# A nanobody against a Verrucomicrobiota ferredoxin

The site on this ferredoxin, from an unclassified Verrucomicrobiota organism, mixes acidic side chains, exposed backbone and small nonpolar patches. A binder has to cover the nonpolar surface while replacing the water that it strips from the polar groups. The binder here is a nanobody (VHH). All structures and effects on binding are computed by a structure prediction model, and none is measured.

Target sequence: MADKNSKQPLNVPGAWYVDTTCTMCRTCLEEAPNLLKTNDDETAVYFVKQPEGDAETAAAQRSMEVCPTLAIANDGCDSCQTRQMTQKYFLSNLLFLASF

Starting nanobody: QVQLVESGGGSVQAGGSLRLSCAASGRTDSIVSMAWFRQAPGKERENVAVIRFIYDSIYYAESVKGRFTISRDNAKNTVYLQMNSLKPEDTAVYYCAAYVLTEYDGGGREVDDYWGQGTQVTVSS

A model of the two together, with the target as the first chain:
């Protein structure tokens, strides 16, 4: 599983990222050519764009699934919907308890 | 530290079947996944199938889904690629790869890849 604390440095901000376990197999580039590029040293790939819409999200999902080392994941944004929903639910739960 | 030996390649007519084997030796207990890749003349190497040991997950390229099956021996040092309904476009050198994960005390992670020498598959029309 990819480690959001070990992201490739060129990833654009967002939930999707490539981490340092990438072995440059290039398979994800075939699945998501509009979202992923190789770095200048050709040692890893990175996200140049976060996926937008169903087609790009499906391509990102396939790129994650194809990776032999699972170096691609979508848990990389502290302010993303999952993290924001957790903080939002925590604050909402606090307000809910105060209402009771 | 990991050596891989492919076998089972050869020539077959379209519609036929072949079974490739990849025997791993050396430090095989550190392998977290194995994969088959192929490279046809004048083309880039492409992933065909992946089997991940820790997560019990399998991937297939769209071009081979329903025709190829990757599996692992219960003894666990050998993976197979069963190739059915072969087409001339499946002609390539097939390579086995193994991926070894090292985790360091400081939270660093490193993956090394190991490759076999390849086995030729030729599918005639």
């Amino acid at each position: 599983m990819a480690d959001k604390n070990s992201k490739q440095p060129l990833n654009v901000p967002g939930a999707w990222y490539v981490d340092t376990t990438c072995t440059m197999c290039r398979t994800c580039l075939e699945e998501a050519p509009n979202l992923l590029k190789t770095n200048d040293d050709e040692t890893a790939v990175y996200f140049v764009k976060q996926p937008e819409g169903d087609a790009e999200t499906a391509a990102a999902q396939r790129s994650m699934e194809v990776c032999p080392t699972l170096a691609i994941a979508n848990d990389g944004c502290d302010s993303c919907q999952t993290r924001q929903m957790t903080q939002k639910y925590f604050l909402s739960n606090l307000l809910f308890l105060a209402s009771f | 530290q990991v050596q891989l030996v492919e076998s089972g390649g050869g020539s077959v007519q379209a519609g036929g079947s072949l079974r490739l084997s990849c025997a791993a030796s050396g430090r095989t207990d550190s392998i977290v996944s194995m994969a088959w890749f192929r490279q046809a003349p004048g083309k880039e190497r492409e992933n065909v199938a992946v089997i991940r040991f820790i997560y019990d997950s399998i991937y297939y390229a769209e071009s081979v889904k329903g025709r190829f099956t990757i599996s692992r021996d219960n003894a666990k040092n050998t993976v197979y690629l069963q190739m059915n309904s072969l087409k001339p476009e499946d002609t390539a050198v097939y390579y086995c790869a193994a991926y070894v994960l090292t985790e360091y005390d400081g939270g660093g992670r490193e993956v090394d890849d190991y490759w076999g020498q390849g086995t030729q598959v030729t599918v005639s029309s």

Residues are numbered sequentially along each chain, not by an antibody scheme. Each candidate makes one change to the nanobody and is compared with the incumbent, the best design up to that point.

## The target's proline loop and adjoining helix

The first candidate carries Y99->S in CDR3, where the tyrosine rests on target T23, P68 and T69. It scores below the incumbent. The model cannot place this binder reliably, but serine is probably too small to cover the surface that the ring spans.

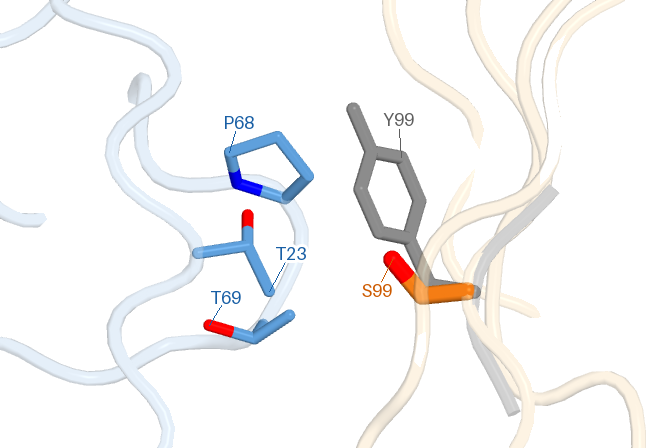
Y99->S laid onto the earlier pose near target T23, P68 and T69, with the old side chain gray, the new one orange and target residues blue. The close-ups each come from a single predicted structure, whose polar contacts are dashed; the text counts only contacts that most of the models share.

R52->F replaces a CDR2 arginine that hydrogen bonds to the backbone of target E65 and C67 and lies against target L70. This candidate also scores below the incumbent, and its binding geometry is uncertain. A phenyl ring has no hydrogen bond donor, so it may leave those backbone groups without a partner.

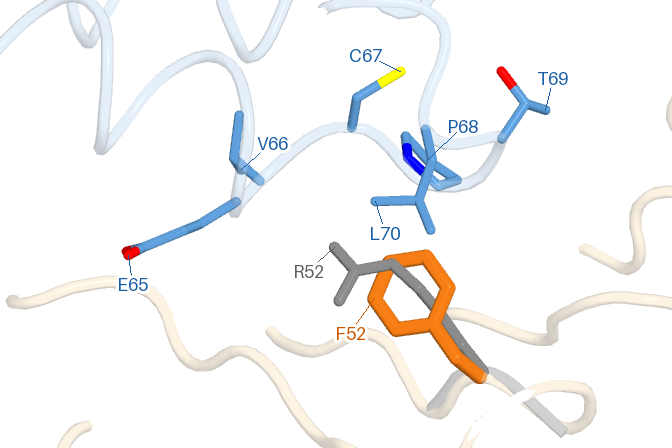
R52->F laid onto the earlier pose, with target residues E65 through L70.

Further along CDR2, Y59->L alters a tyrosine that touches target V66. The result scores below the incumbent. No dependable pose emerges, though the loss suggests that a nonpolar side chain alone does not replace the flat ring and its hydroxyl.

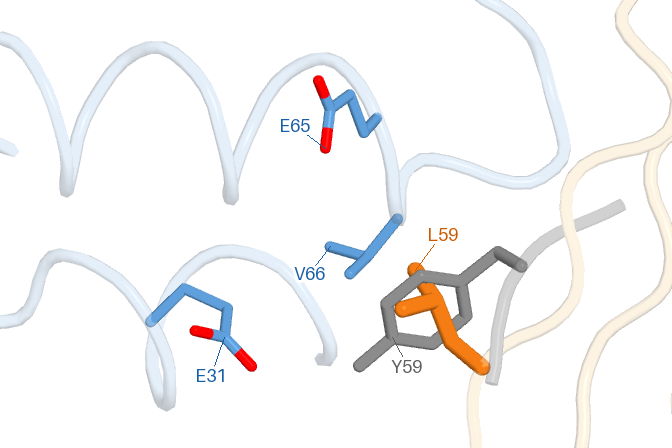
Y59->L with target E31, E65 and V66.

## CDR3 and the flanks of the site

R109->K changes a CDR3 arginine that forms a salt bridge with target D19, hydrogen bonds to the backbone of target M1, and contacts target D3 and T21. It scores level with the incumbent and is not kept. The lysine still meets target T21, and its own backbone hydrogen bonds to target T20. The salt bridge disappears at no apparent cost, so it seems dispensable.

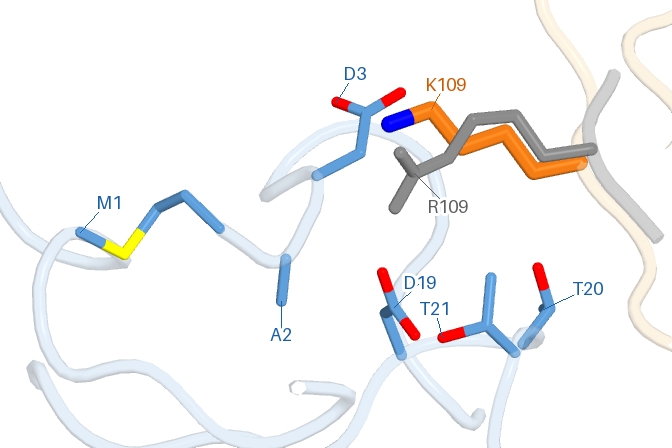
R109->K with target M1, A2, D3, D19, T20 and T21.

Y59->W puts a larger ring in place of the tyrosine on target V66. The candidate scores about the same as the incumbent, which stays. Its placement is too uncertain to interpret, but the contrast with leucine hints that this position favors a ring.

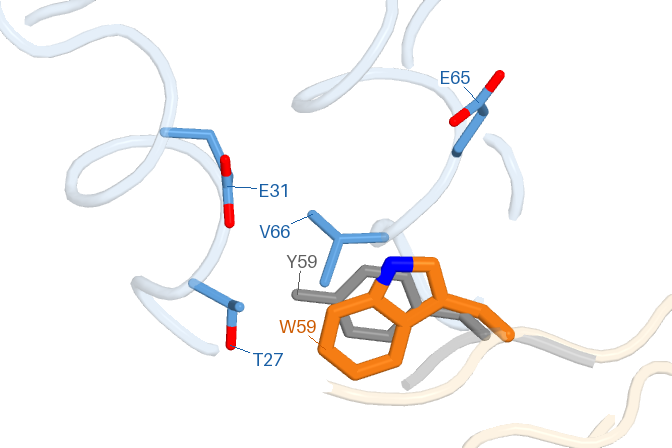
Y59->W with target T27, E31, E65 and V66.

Y99->H exchanges the tyrosine over target T23, P68 and T69 for a smaller, more polar ring. It scores below the incumbent, again without a trustworthy pose. Aromatic character alone appears insufficient here, and the size of tyrosine may matter.

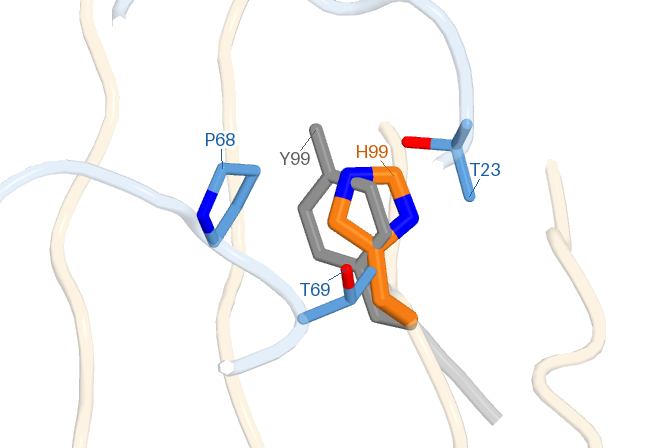
Y99->H with target T23, P68 and T69.

R109->Y removes the charge from the side chain that pairs with target D19 and reaches target M1, D3 and T21. This candidate scores below the incumbent, and the model does not settle on how it docks. Since lysine is tolerated, charge or flexibility may help in this version of the binder.

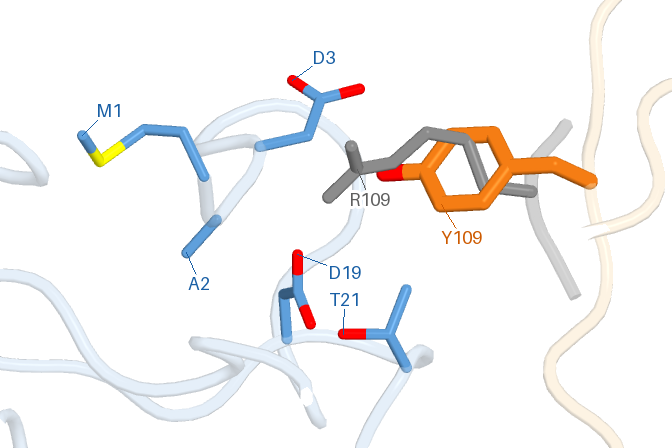
R109->Y laid onto the earlier pose, with target M1, A2, D3, D19 and T21.

## CDR2 along the target's helices and loop

R52->N shortens the side chain that bonds to the backbone of target E65 and C67 and leans on target L70. It scores far above the incumbent and takes its place, so N52 is carried forward. The asparagine keeps the backbone hydrogen bonds but leaves target L70, and the whole binder shifts. Binder V32 and I54 now meet target L70, and binder S33 settles against target P68.

The shift also separates binder F37 from target C25 and binder N47 from target T27, and binder Y55 loses its hydrogen bond to target M1. A likely explanation for the gain is that a short amide satisfies the same backbone groups while letting neighboring residues close around the target loop. Phenylalanine offers neither the donor nor the small size.

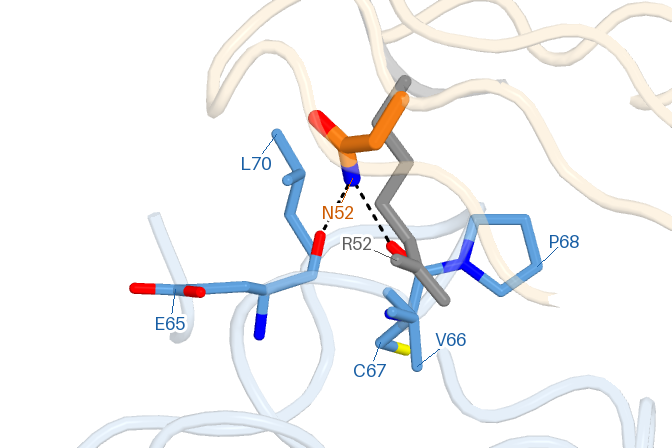
R52->N with the earlier binder laid onto the new pose, showing target E65, V66, C67, P68 and L70.

In the shifted pose, binder Y55 lies across target M64, E65 and L70. The change Y55->D scores far below the new incumbent and yields no credible placement. Aspartate probably sacrifices the cover over the methionine and leucine while bringing a negative charge close to the target's glutamate.

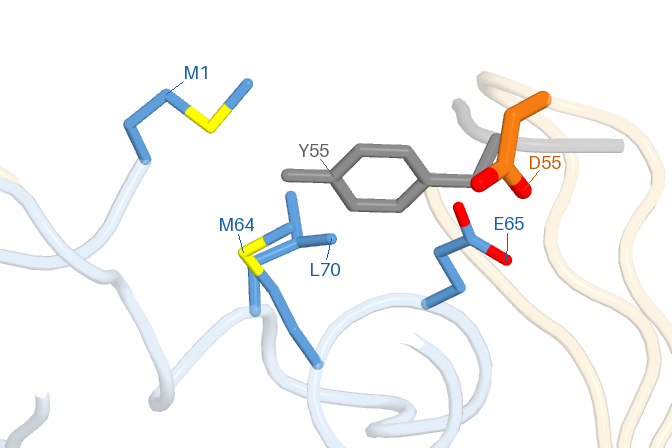
Y55->D laid onto the earlier pose, with target M1, M64, E65 and L70.

I54->T makes the neighboring residue, which touches target L70, smaller and more polar. It scores on a par with the incumbent and is set aside. Threonine retains the contact, which suggests that a modest branched side chain is enough.

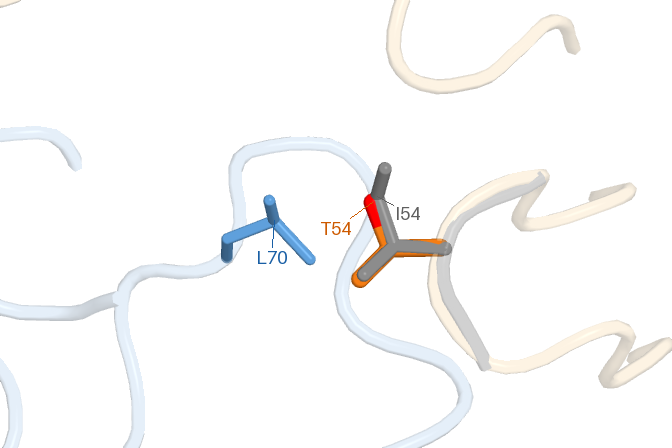
I54->T with target L70.

Y59->R acts on a tyrosine that now contacts target T27, E30 and E31 as well as V66. The candidate scores far below the incumbent. Yet the arginine forms salt bridges with target E30 and E31 and still touches target T27 and V66, while binder S57 gains a hydrogen bond to the backbone of target E65. These contacts do not explain the loss, and opposite charges evidently do not guarantee a better prediction.

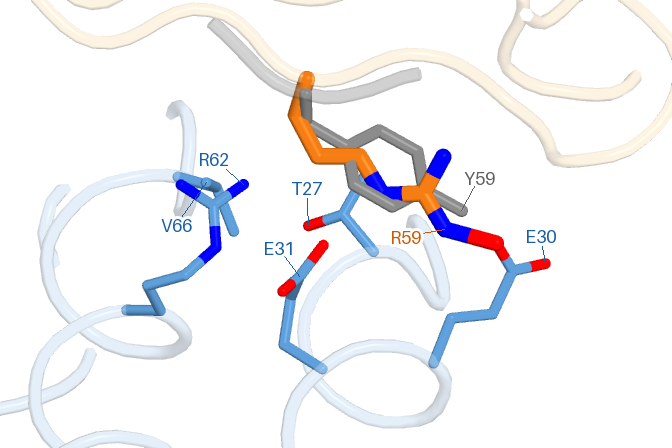
Y59->R with target T27, E30, E31, R62 and V66.

## CDR3 across the target's threonines and N-terminus

V111->I slightly enlarges the side chain resting on target T21 and T69. Its score is comparable to the incumbent's, and valine remains. Isoleucine touches the same threonines, so the extra carbon seems to be accommodated without adding anything useful.

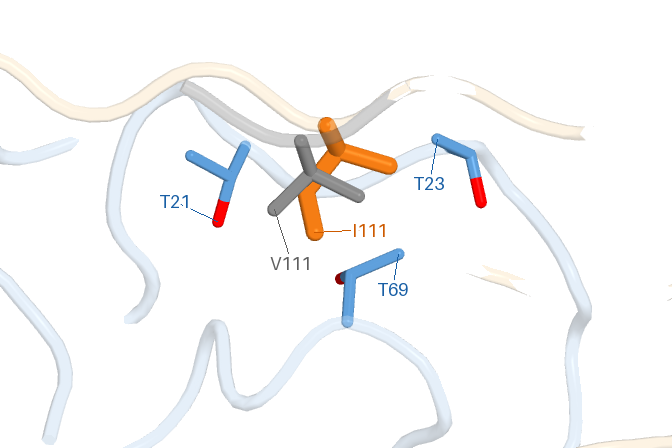
V111->I with target T21, T23 and T69.

Y99->I replaces the ring that, in the current pose, covers target P68 and T69. It scores below the incumbent. Isoleucine reaches both residues, although binder Y59 loses contact with target E31. A branched chain may fit the proline less well than a flat aromatic face does.

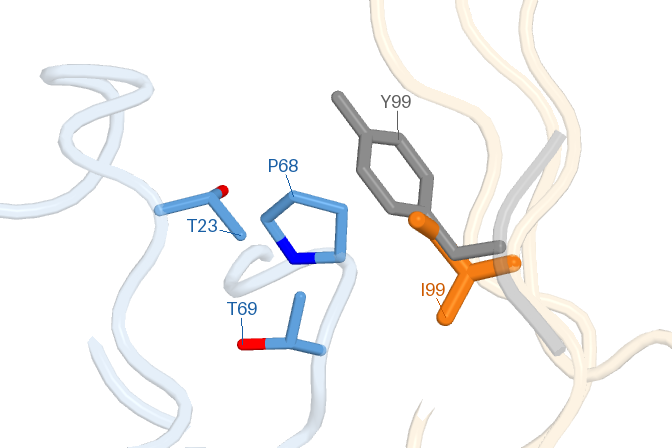
Y99->I with target T23, P68 and T69.

Y99->V substitutes a still smaller branched residue for the tyrosine on target P68 and T69. This one scores far below the incumbent, even though valine also touches both. Together with serine, histidine and isoleucine, it suggests that the position needs broad coverage and that merely reaching the loop is not enough.

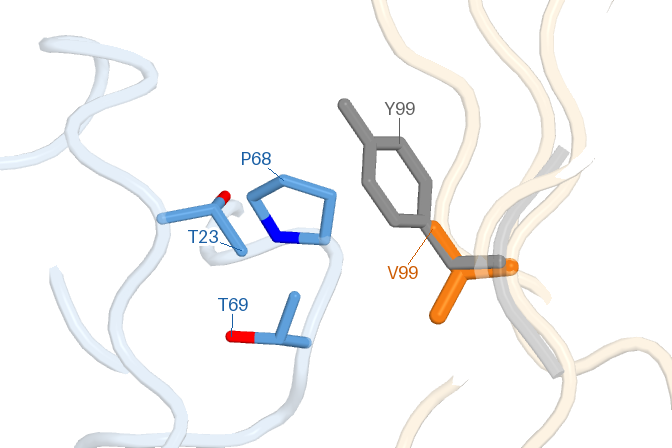
Y99->V with target T23, P68 and T69.

R109->Y is next tested with N52 present. Here the arginine forms a salt bridge with target D19, hydrogen bonds to target T21 and the backbone of target M1, T69 and L70, and lies along target M1, A2, D3 and T21. The candidate scores about even with the incumbent, and arginine stays. Tyrosine touches only target M1, while binder L101 gains a contact with target L70. That contact may compensate, or the rearranged interface may depend less on this position. The same change thus fares differently in different backgrounds.

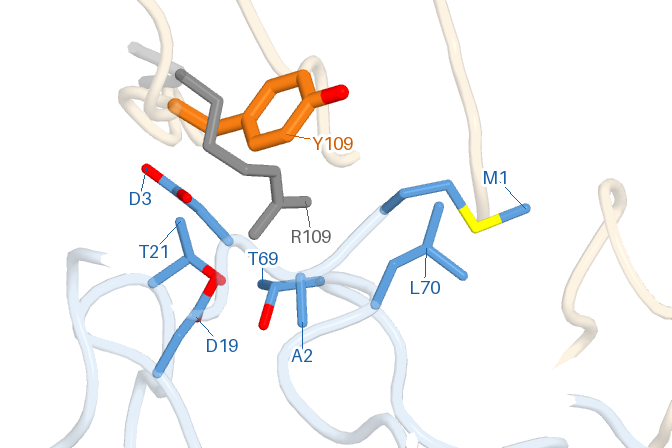
R109->Y with target M1, A2, D3, D19, T21, T69 and L70.

## The two ends of CDR2

Y59->H places an imidazole where tyrosine contacts target T27, E30, E31 and V66. It scores above the incumbent and replaces it, so H59 joins N52. Histidine preserves these contacts and adds hydrogen bonds to target E30 and E31, while binder N52 now also rests against target E65. A compact ring with polar nitrogens plausibly suits this partly acidic patch. That reading fits the tolerance of tryptophan and the losses with leucine and arginine, which have no ring.

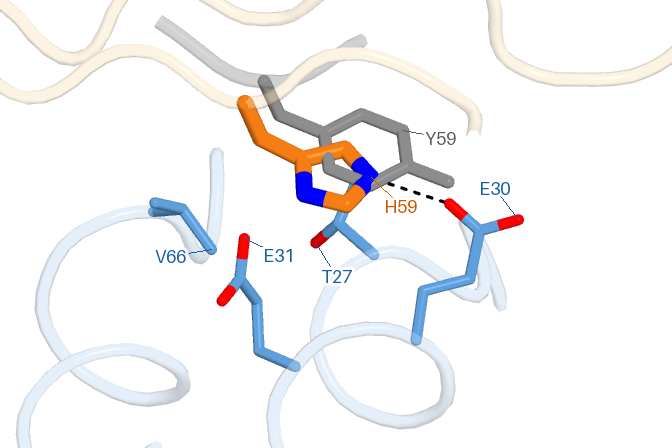
Y59->H with target T27, E30, E31 and V66.

V50->S changes a valine that sits against target P68. The candidate scores far below the incumbent. Serine leaves the proline and only grazes target T27 and V66, and binder E44 comes close to the like-charged target E42. Lost nonpolar contact is a likely cause, with repulsion possibly contributing.

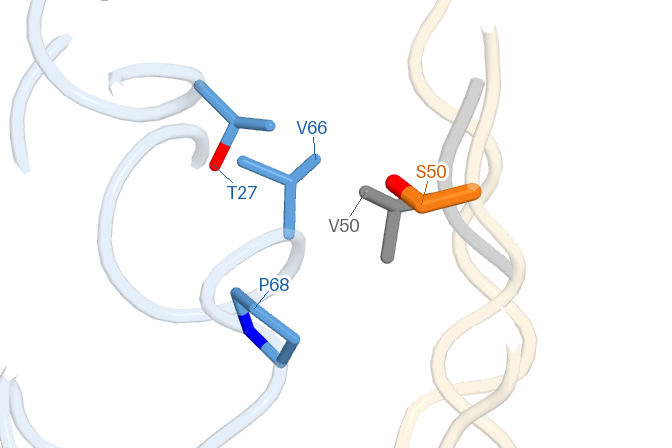
V50->S with target T27, V66 and P68.

V50->W swaps the same valine on target P68 for a much larger residue. It too scores far below the incumbent. Tryptophan keeps the proline contact and binder S57 gains a hydrogen bond to the backbone of target E65, but binder N52 no longer lies against that glutamate. The indole may be too bulky for CDR2 to seat closely.

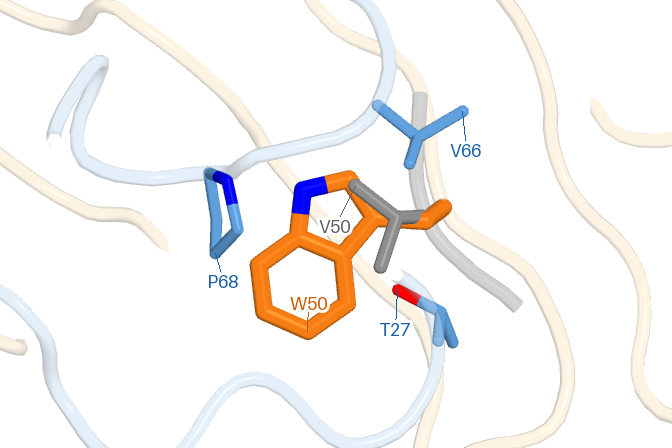
V50->W with target T27, V66 and P68.

## The assembled interface

The best design combines R52->N and Y59->H. It scores far above the starting nanobody, and its predicted interface is of moderate confidence.

Final nanobody: QVQLVESGGGSVQAGGSLRLSCAASGRTDSIVSMAWFRQAPGKERENVAVINFIYDSIHYAESVKGRFTISRDNAKNTVYLQMNSLKPEDTAVYYCAAYVLTEYDGGGREVDDYWGQGTQVTVSS

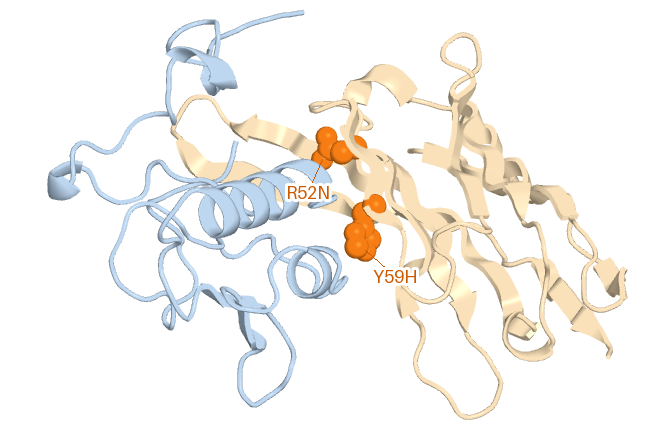
The final complex, with the target pale blue, the binder pale orange and the side chains changed by R52->N and Y59->H as orange spheres.

The predictions favor a binder that closes around the target segment from M64 to L70. At binder position 52 they favor a short amide that hydrogen bonds to the backbone of target E65 and C67. At position 59 they favor a small polar ring that reaches target E30 and E31 while touching V66. Target P68 is best covered by a compact nonpolar residue at binder position 50 and a broad aromatic one at 99. Tyrosine at 55 supplies cover for target M64, E65 and L70.

Binder positions 54 and 111 tolerate the similar branched residues tested, and 109 appears less important than its extensive contacts imply. The predictions disfavor phenylalanine at 52, aspartate at 55, leucine or arginine at 59, serine or tryptophan at 50, and every smaller residue tested at 99. Despite the site's acidity, close fit and well-placed hydrogen bonds appear to do more for predicted binding than salt bridges.